The starting design is a 113-residue nanobody (VHH) that sits against an XRE-family DNA-binding transcriptional regulator from Actinomycetes, using all three of its complementarity-determining regions (CDRs). The effects described here come from structure prediction, as do the structures, and real binding may differ.

Target sequence: MRTISMQWNLRQVMADRGLFQTSQLLPLLEERGIHLTREHVYRLVTKPPQRLNTDVFVALCDALGCTPNDLVVPVVEQRPAAKTGTTDSGPKIGSLRPVRAKVRRPDGA

Starting binder sequence: QVQLVESGGGLVQPGRSLRLSCAASGYPGRINYMAWYRQAPGKQRELVAQILGDKYTNYADSVKGRFTISRDNGKNTVYLQMNSLKPEDTAVYYCNVNSKEYWGQGTQVTVSS

Numbering is sequential along each chain and follows no antibody scheme. In CDR1, binder R30 forms a salt bridge with target D62 but lies near the like-charged target R32. Binder N32 hydrogen-bonds to the backbone of target D62 and A63, and binder Y33 rests against target R17 and G65. In CDR2, binder Q50 lies along target R17 and hydrogen-bonds to the backbone of target D16 and R17. Binder L52 contacts target R17 and L64, and binder Y56 covers target L19. In CDR3, binder N98 touches target G65 and makes a backbone hydrogen bond to target R17.

All replacements are in the binder. Each design is compared with the parent sequence, meaning the best design up to that point.

N32S/L52T is predicted to weaken affinity for the target. The shorter S32 keeps the hydrogen bond to target A63 but not to D62, and T52 trades target R17 and L64 for L19. The binder settles differently: its Y27 bonds to target D62, its Y56 reaches target Q24, its R30 switches from target D62 to E31, and its N98 loses the bond to target R17. The new contacts apparently do not make up for the old, and the parent sequence stays.

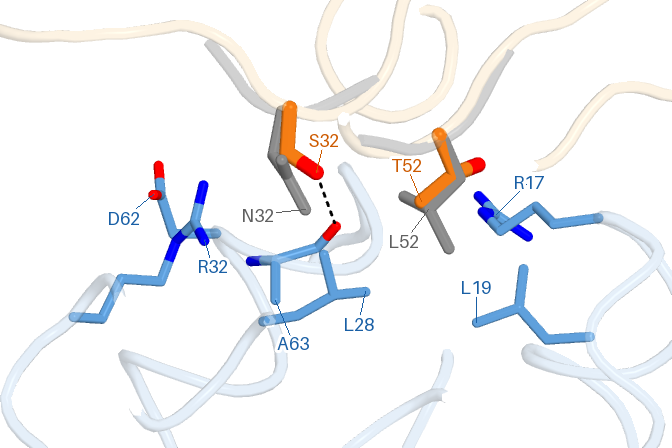
N32S/L52T near target R17, L19, D62 and A63, with the old binder laid onto the new pose; old side chains are gray, new ones orange and target residues blue. Throughout, dashed lines are the polar contacts of just the one model drawn; the discussion ignores those that don't recur across predictions.

N98S likely disfavors complex formation strongly, and the binder can no longer be placed reliably. In the parent sequence, this CDR3 asparagine contacts both target R17 and G65. Serine is also polar but shorter, which suggests that polarity alone is not enough here. It is not kept.

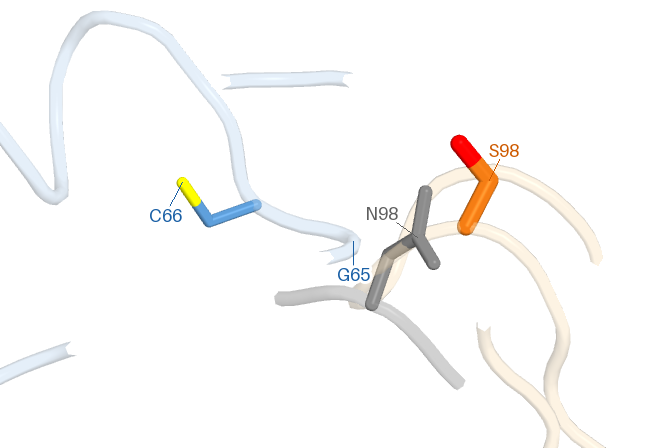
N98S beside target G65 and C66.

R30Y/Y33K, within CDR1, is expected to strongly disfavor binding and yields no dependable complex. Tyrosine at 30 cannot form the salt bridge with target D62, while lysine at 33 puts a positive charge where a ring lay against target R17. Either could account for the result, and both are dropped.

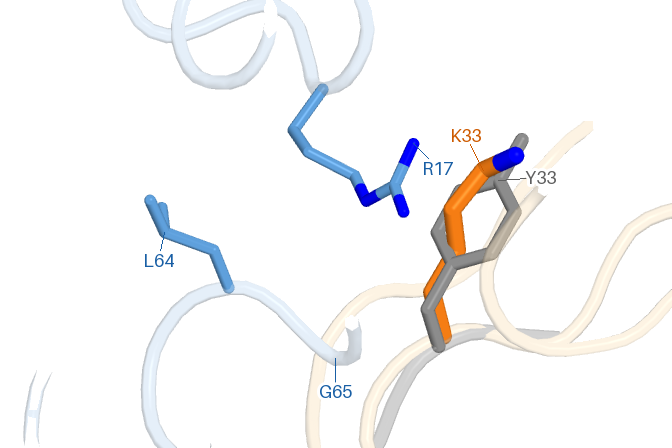
Y33K near target R17, L64 and G65, with the variant laid onto the earlier design's pose.

Y27W weakens predicted affinity. Binder Y27, in CDR1, only grazes target T67, and the larger tryptophan finds no lasting partner. The binder moves, so that its S99 gains hydrogen bonds to target G65 and D70, but its R30 loses the salt bridge to target D62 and its N98 the bond to target R17. The cost seems to be indirect, and Y27 is retained.

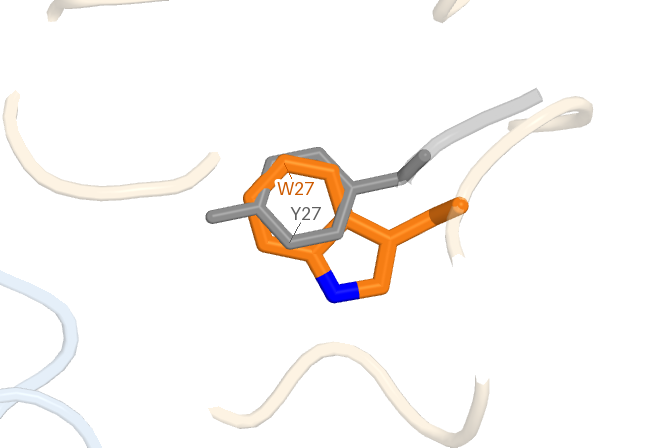
Y27W, with the old binder laid onto the new pose and no target residue close enough to draw.

Y33G/Y56F is predicted to disfavor complex formation by a wide margin, with no reliable arrangement of the chains. Glycine removes the ring that met target R17 and G65, whereas phenylalanine removes only a hydroxyl from the residue covering target L19. Y33G is chemically the more drastic, but the two are not separated. Neither is kept.

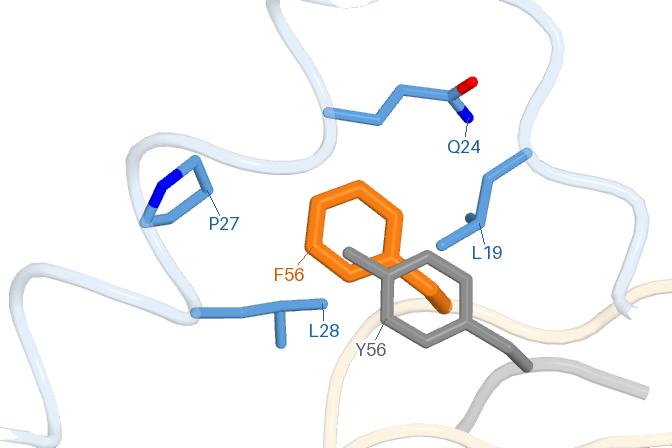
Y56F with target L19, Q24, P27 and L28.

Q50S/N98L, spanning CDR2 and CDR3, is expected to impair binding severely. S50 holds none of the glutamine's contacts with target D16 and R17. L98 still touches target G65 but lacks the backbone bond to R17, and binder R30 loses its salt bridge. Weaker anchoring around target R17 is a plausible cause, and the design is set aside.

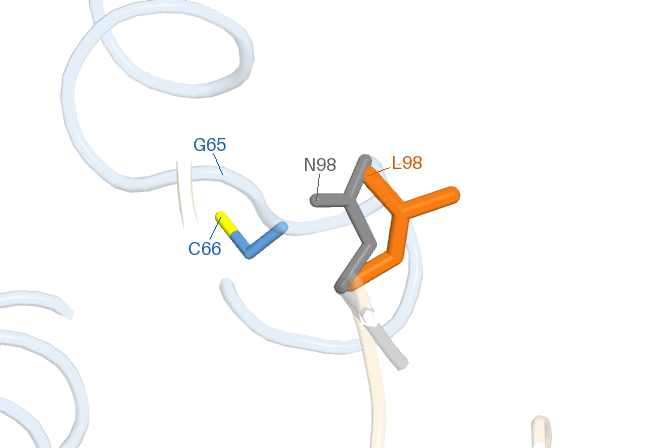
N98L beside target G65 and C66.

Q50S/K55G greatly weakens predicted affinity and leaves the binder's position uncertain. Binder K55, in CDR2, has no persistent target contact to lose, although glycine could loosen the loop. Serine at 50 may again be too short to reach the backbone of target D16 and R17. The parent sequence is unchanged.

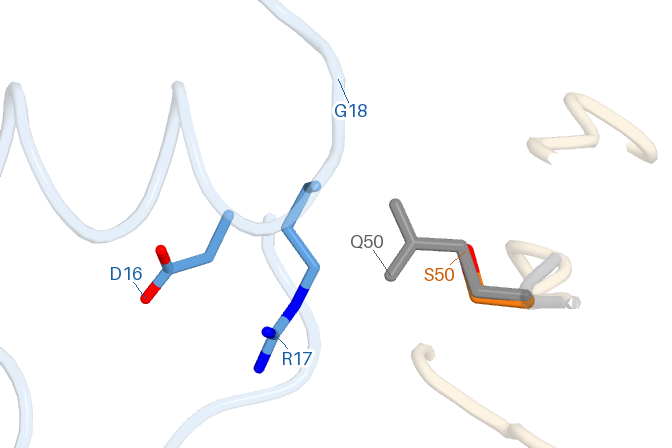
Q50S near target D16, R17 and G18, with the variant laid onto the earlier design's pose.

N32S alone likely disfavors complex formation. The serine hydrogen-bonds to target R32 and the backbone of D62, but gives up A63. In both serine designs, only one of the neighboring backbone sites is held, suggesting that the longer amide is better suited to bridging them. Binder N32 stays.

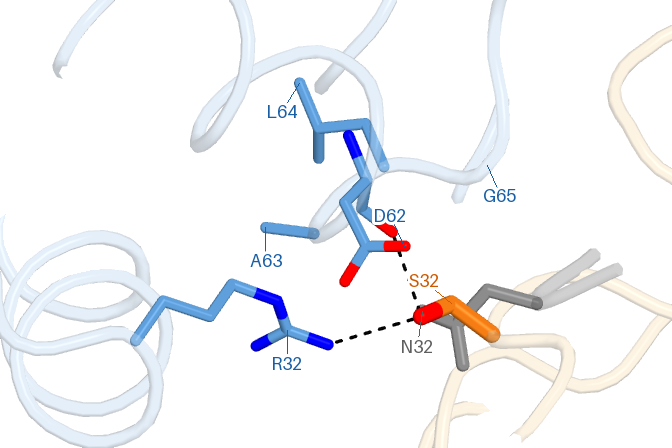
N32S among target R32, D62, A63, L64 and G65.

N32L/L52V, within CDR1 and CDR2, is predicted to strongly disfavor binding, and no credible complex emerges. A leucine side chain cannot donate hydrogen bonds to target D62 and A63, and valine has less reach toward target R17 and L64. The two effects cannot be told apart, and the pair is discarded.

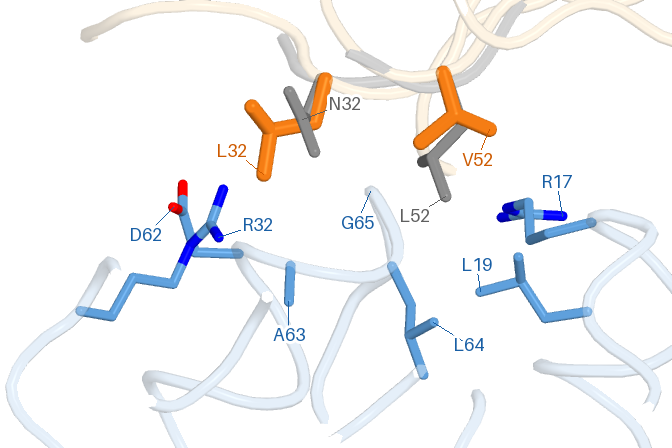
N32L/L52V near target R17, D62, A63 and L64, with the variant laid onto the earlier design's pose.

Q50S/N98G sharply lowers expected affinity. Neither small residue stays in touch with the target, so their contacts with target D16, R17 and G65 disappear. The binder repositions, with its Y56 against target Q24 and its N58 bonded to the backbone of target D16. These appear to be poor substitutes, and the design is not adopted.

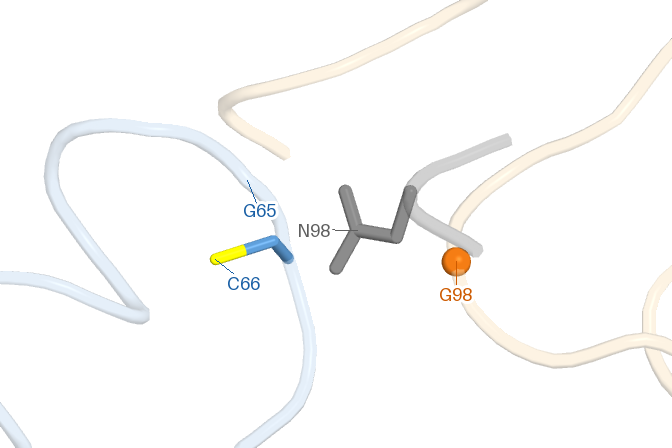
N98G beside target G65 and C66.

Q50Y/N98F likely disfavors complex formation heavily, and the binder has no well-defined placement. Aromatic rings replace both amides that contact target R17, and may crowd sites lying close to the target backbone. Enlarging this pair helps no more than shrinking it, so the parent sequence stands.

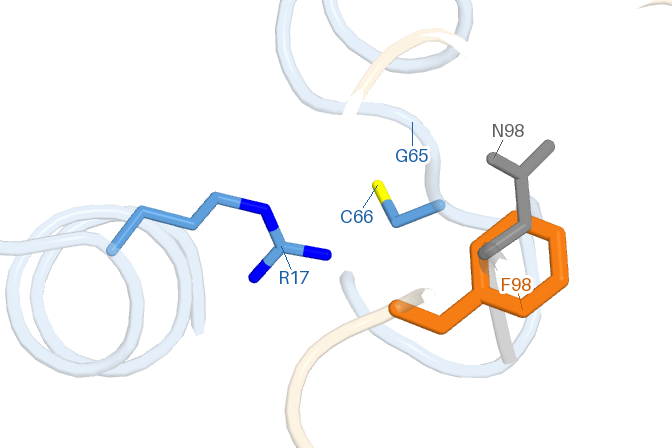
N98F with target R17, G65 and C66.

Y33Q/L52I, within CDR1 and CDR2, is expected to be highly unfavorable for binding and gives no trustworthy pose. Glutamine lacks the flat ring that lay against target R17 and G65. Isoleucine stays hydrophobic but branches nearer the backbone, which may alter the fit against target R17 and L64. Neither is carried forward.

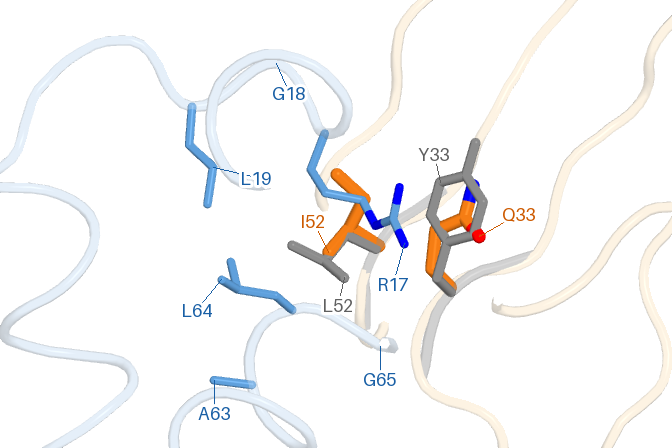
Y33Q/L52I near target R17, L19, L64 and G65, with the variant laid onto the earlier design's pose.

Y56I/S99G improves predicted affinity for the target. I56 preserves the contact with target L19, so an aliphatic side chain can serve there. Binder S99, in CDR3, only brushes target T67 and D70, whereas G99 forms a backbone-to-backbone hydrogen bond with target G65, perhaps because glycine lets the loop approach more closely. Binder Q50 no longer lies along target R17, and binder N98 loses its bond to that residue. The gain cannot be assigned to either replacement, and both enter the parent sequence.

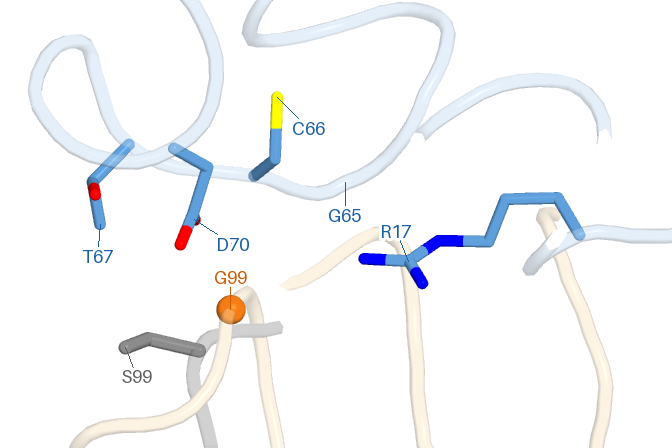
S99G with target R17, G65, C66, T67 and D70.

Y33S/K100N is predicted to disfavor complex formation strongly, with no reliable placement. Serine strips away the ring beside target R17. Asparagine removes a positive charge from CDR3, where binder K100 lightly contacts the acidic target residues D16 and D70. Both losses may matter, and the parent sequence keeps Y33 and K100.

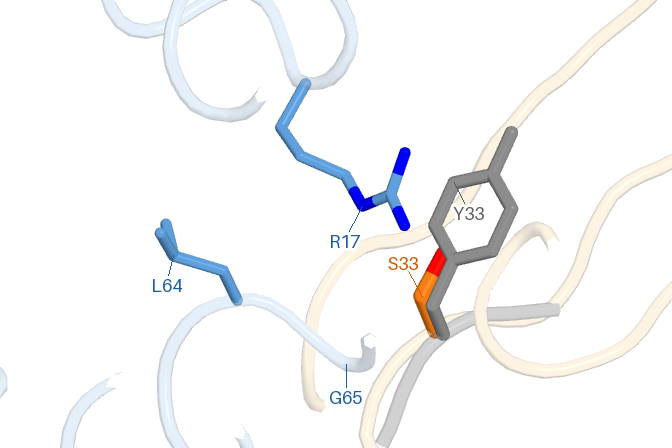
Y33S near target R17, L64 and G65, with the variant laid onto the earlier design's pose.

N98I, within CDR3, is expected to strongly disfavor binding and leaves the complex poorly defined. The parent asparagine now contacts only target G65, which hardly explains so large an effect. Since serine also fares badly on its own, the amide's particular size and polarity may help shape the loop. N98 is retained.

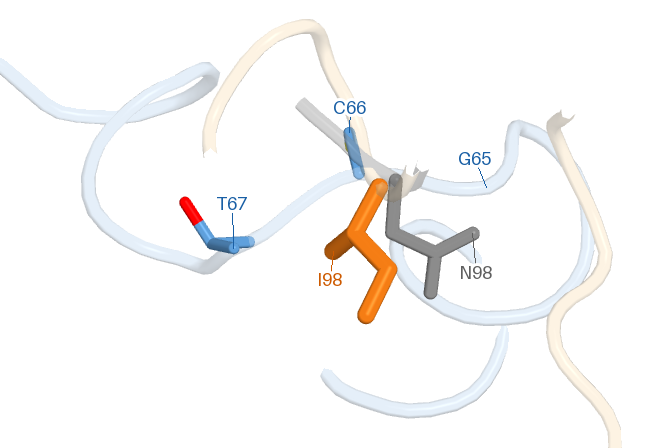
N98I near target G65, C66 and T67, with the variant laid onto the earlier design's pose.

Q50S/I56Y greatly weakens predicted affinity. S50 keeps the hydrogen bond to the backbone of target D16, and the restored tyrosine still meets target L19. The binder shifts, bringing its N58 against target R17 and G18. The contacts do not account for the size of the loss, and the parent sequence keeps Q50 and I56.

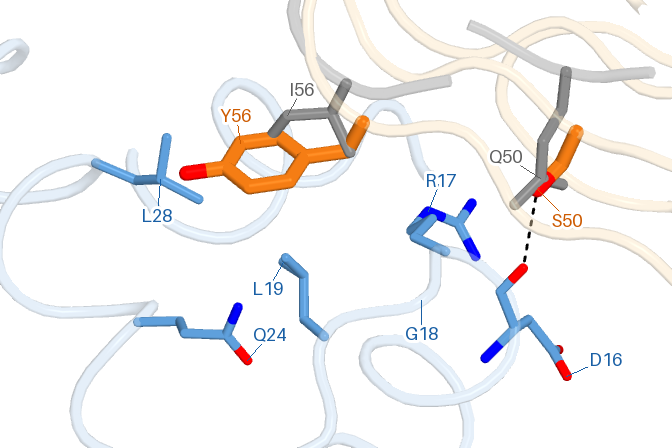
Q50S/I56Y with target D16, R17, G18, L19, Q24 and L28.

E101D likely favors complex formation. Binder E101, in CDR3, only skims target N69, and the shorter aspartate has no stable target contact, so the benefit is probably indirect. As the binder readjusts, its Q50 bonds to the backbone of target R17, its L52 reaches target L19, and its K100 hydrogen-bonds to target T67. Binder Y33 and G99 both lose contact with target G65. E101D joins the parent sequence.

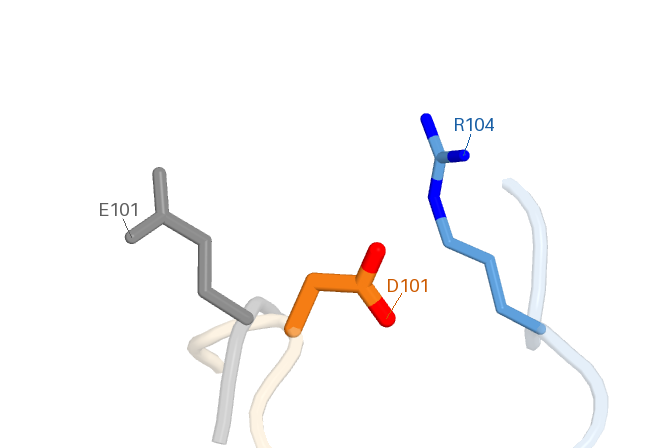
E101D near target R104, with the old binder laid onto the new pose.

Y33D, within CDR1, is predicted to strongly disfavor binding, and the binder again cannot be positioned with confidence. Aspartate might seem a natural partner for target R17, but it cannot reproduce the tyrosine's broad contact. This isolated replacement suggests that the ring matters more than an opposite charge, in keeping with the paired designs carrying lysine, glycine, glutamine or serine here. Y33 stays.

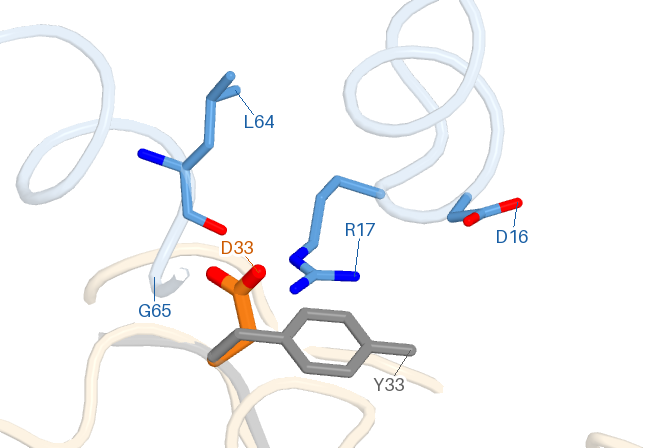
Y33D near target D16, R17, L64 and G65, with the variant laid onto the earlier design's pose.

The best design overall is Y56I/S99G/E101D. It is predicted to bind better than the starting design, although its modelled interface is only moderately certain.

Final binder sequence: QVQLVESGGGLVQPGRSLRLSCAASGYPGRINYMAWYRQAPGKQRELVAQILGDKITNYADSVKGRFTISRDNGKNTVYLQMNSLKPEDTAVYYCNVNGKDYWGQGTQVTVSS

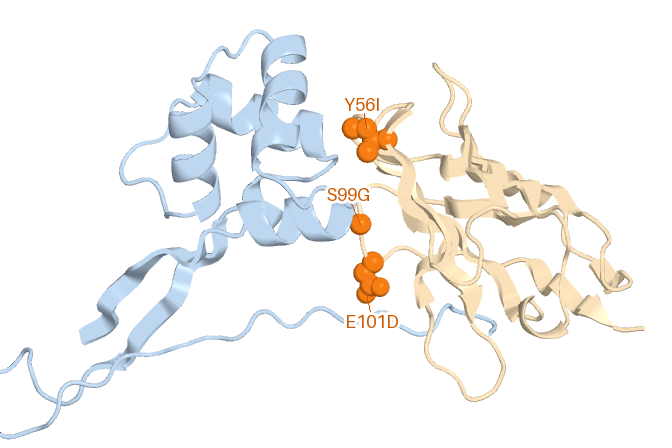
The whole final complex, with the target in pale blue, the binder in pale orange and side chains that differ from the start as orange spheres.

For this target, the predictions favor a binder that surrounds the helical target residue R17. In the best design, the aromatic Y33, the long amide Q50 and the hydrophobic L52 all lie against it, while binder N98 makes a backbone bond to it and touches target G65. The helix carrying target D62 and A63 suits an asparagine at binder position 32 for its backbone and a positive residue at 30 for D62. Target L19 suits hydrophobic side chains, here L52 and I56. Lysine at binder position 100 hydrogen-bonds to target T67 and forms a salt bridge with D70. Glycine at 99, tested only alongside I56, and aspartate at 101 are also favored, possibly for how they let CDR3 sit.

The predictions argue against removing the ring at 33, replacing the asparagines at 32 and 98, or placing tryptophan at 27, each of which is unfavorable on its own. They also point away from replacing R30, Q50, L52 or K100, although those positions change only in pairs and their individual contributions remain uncertain.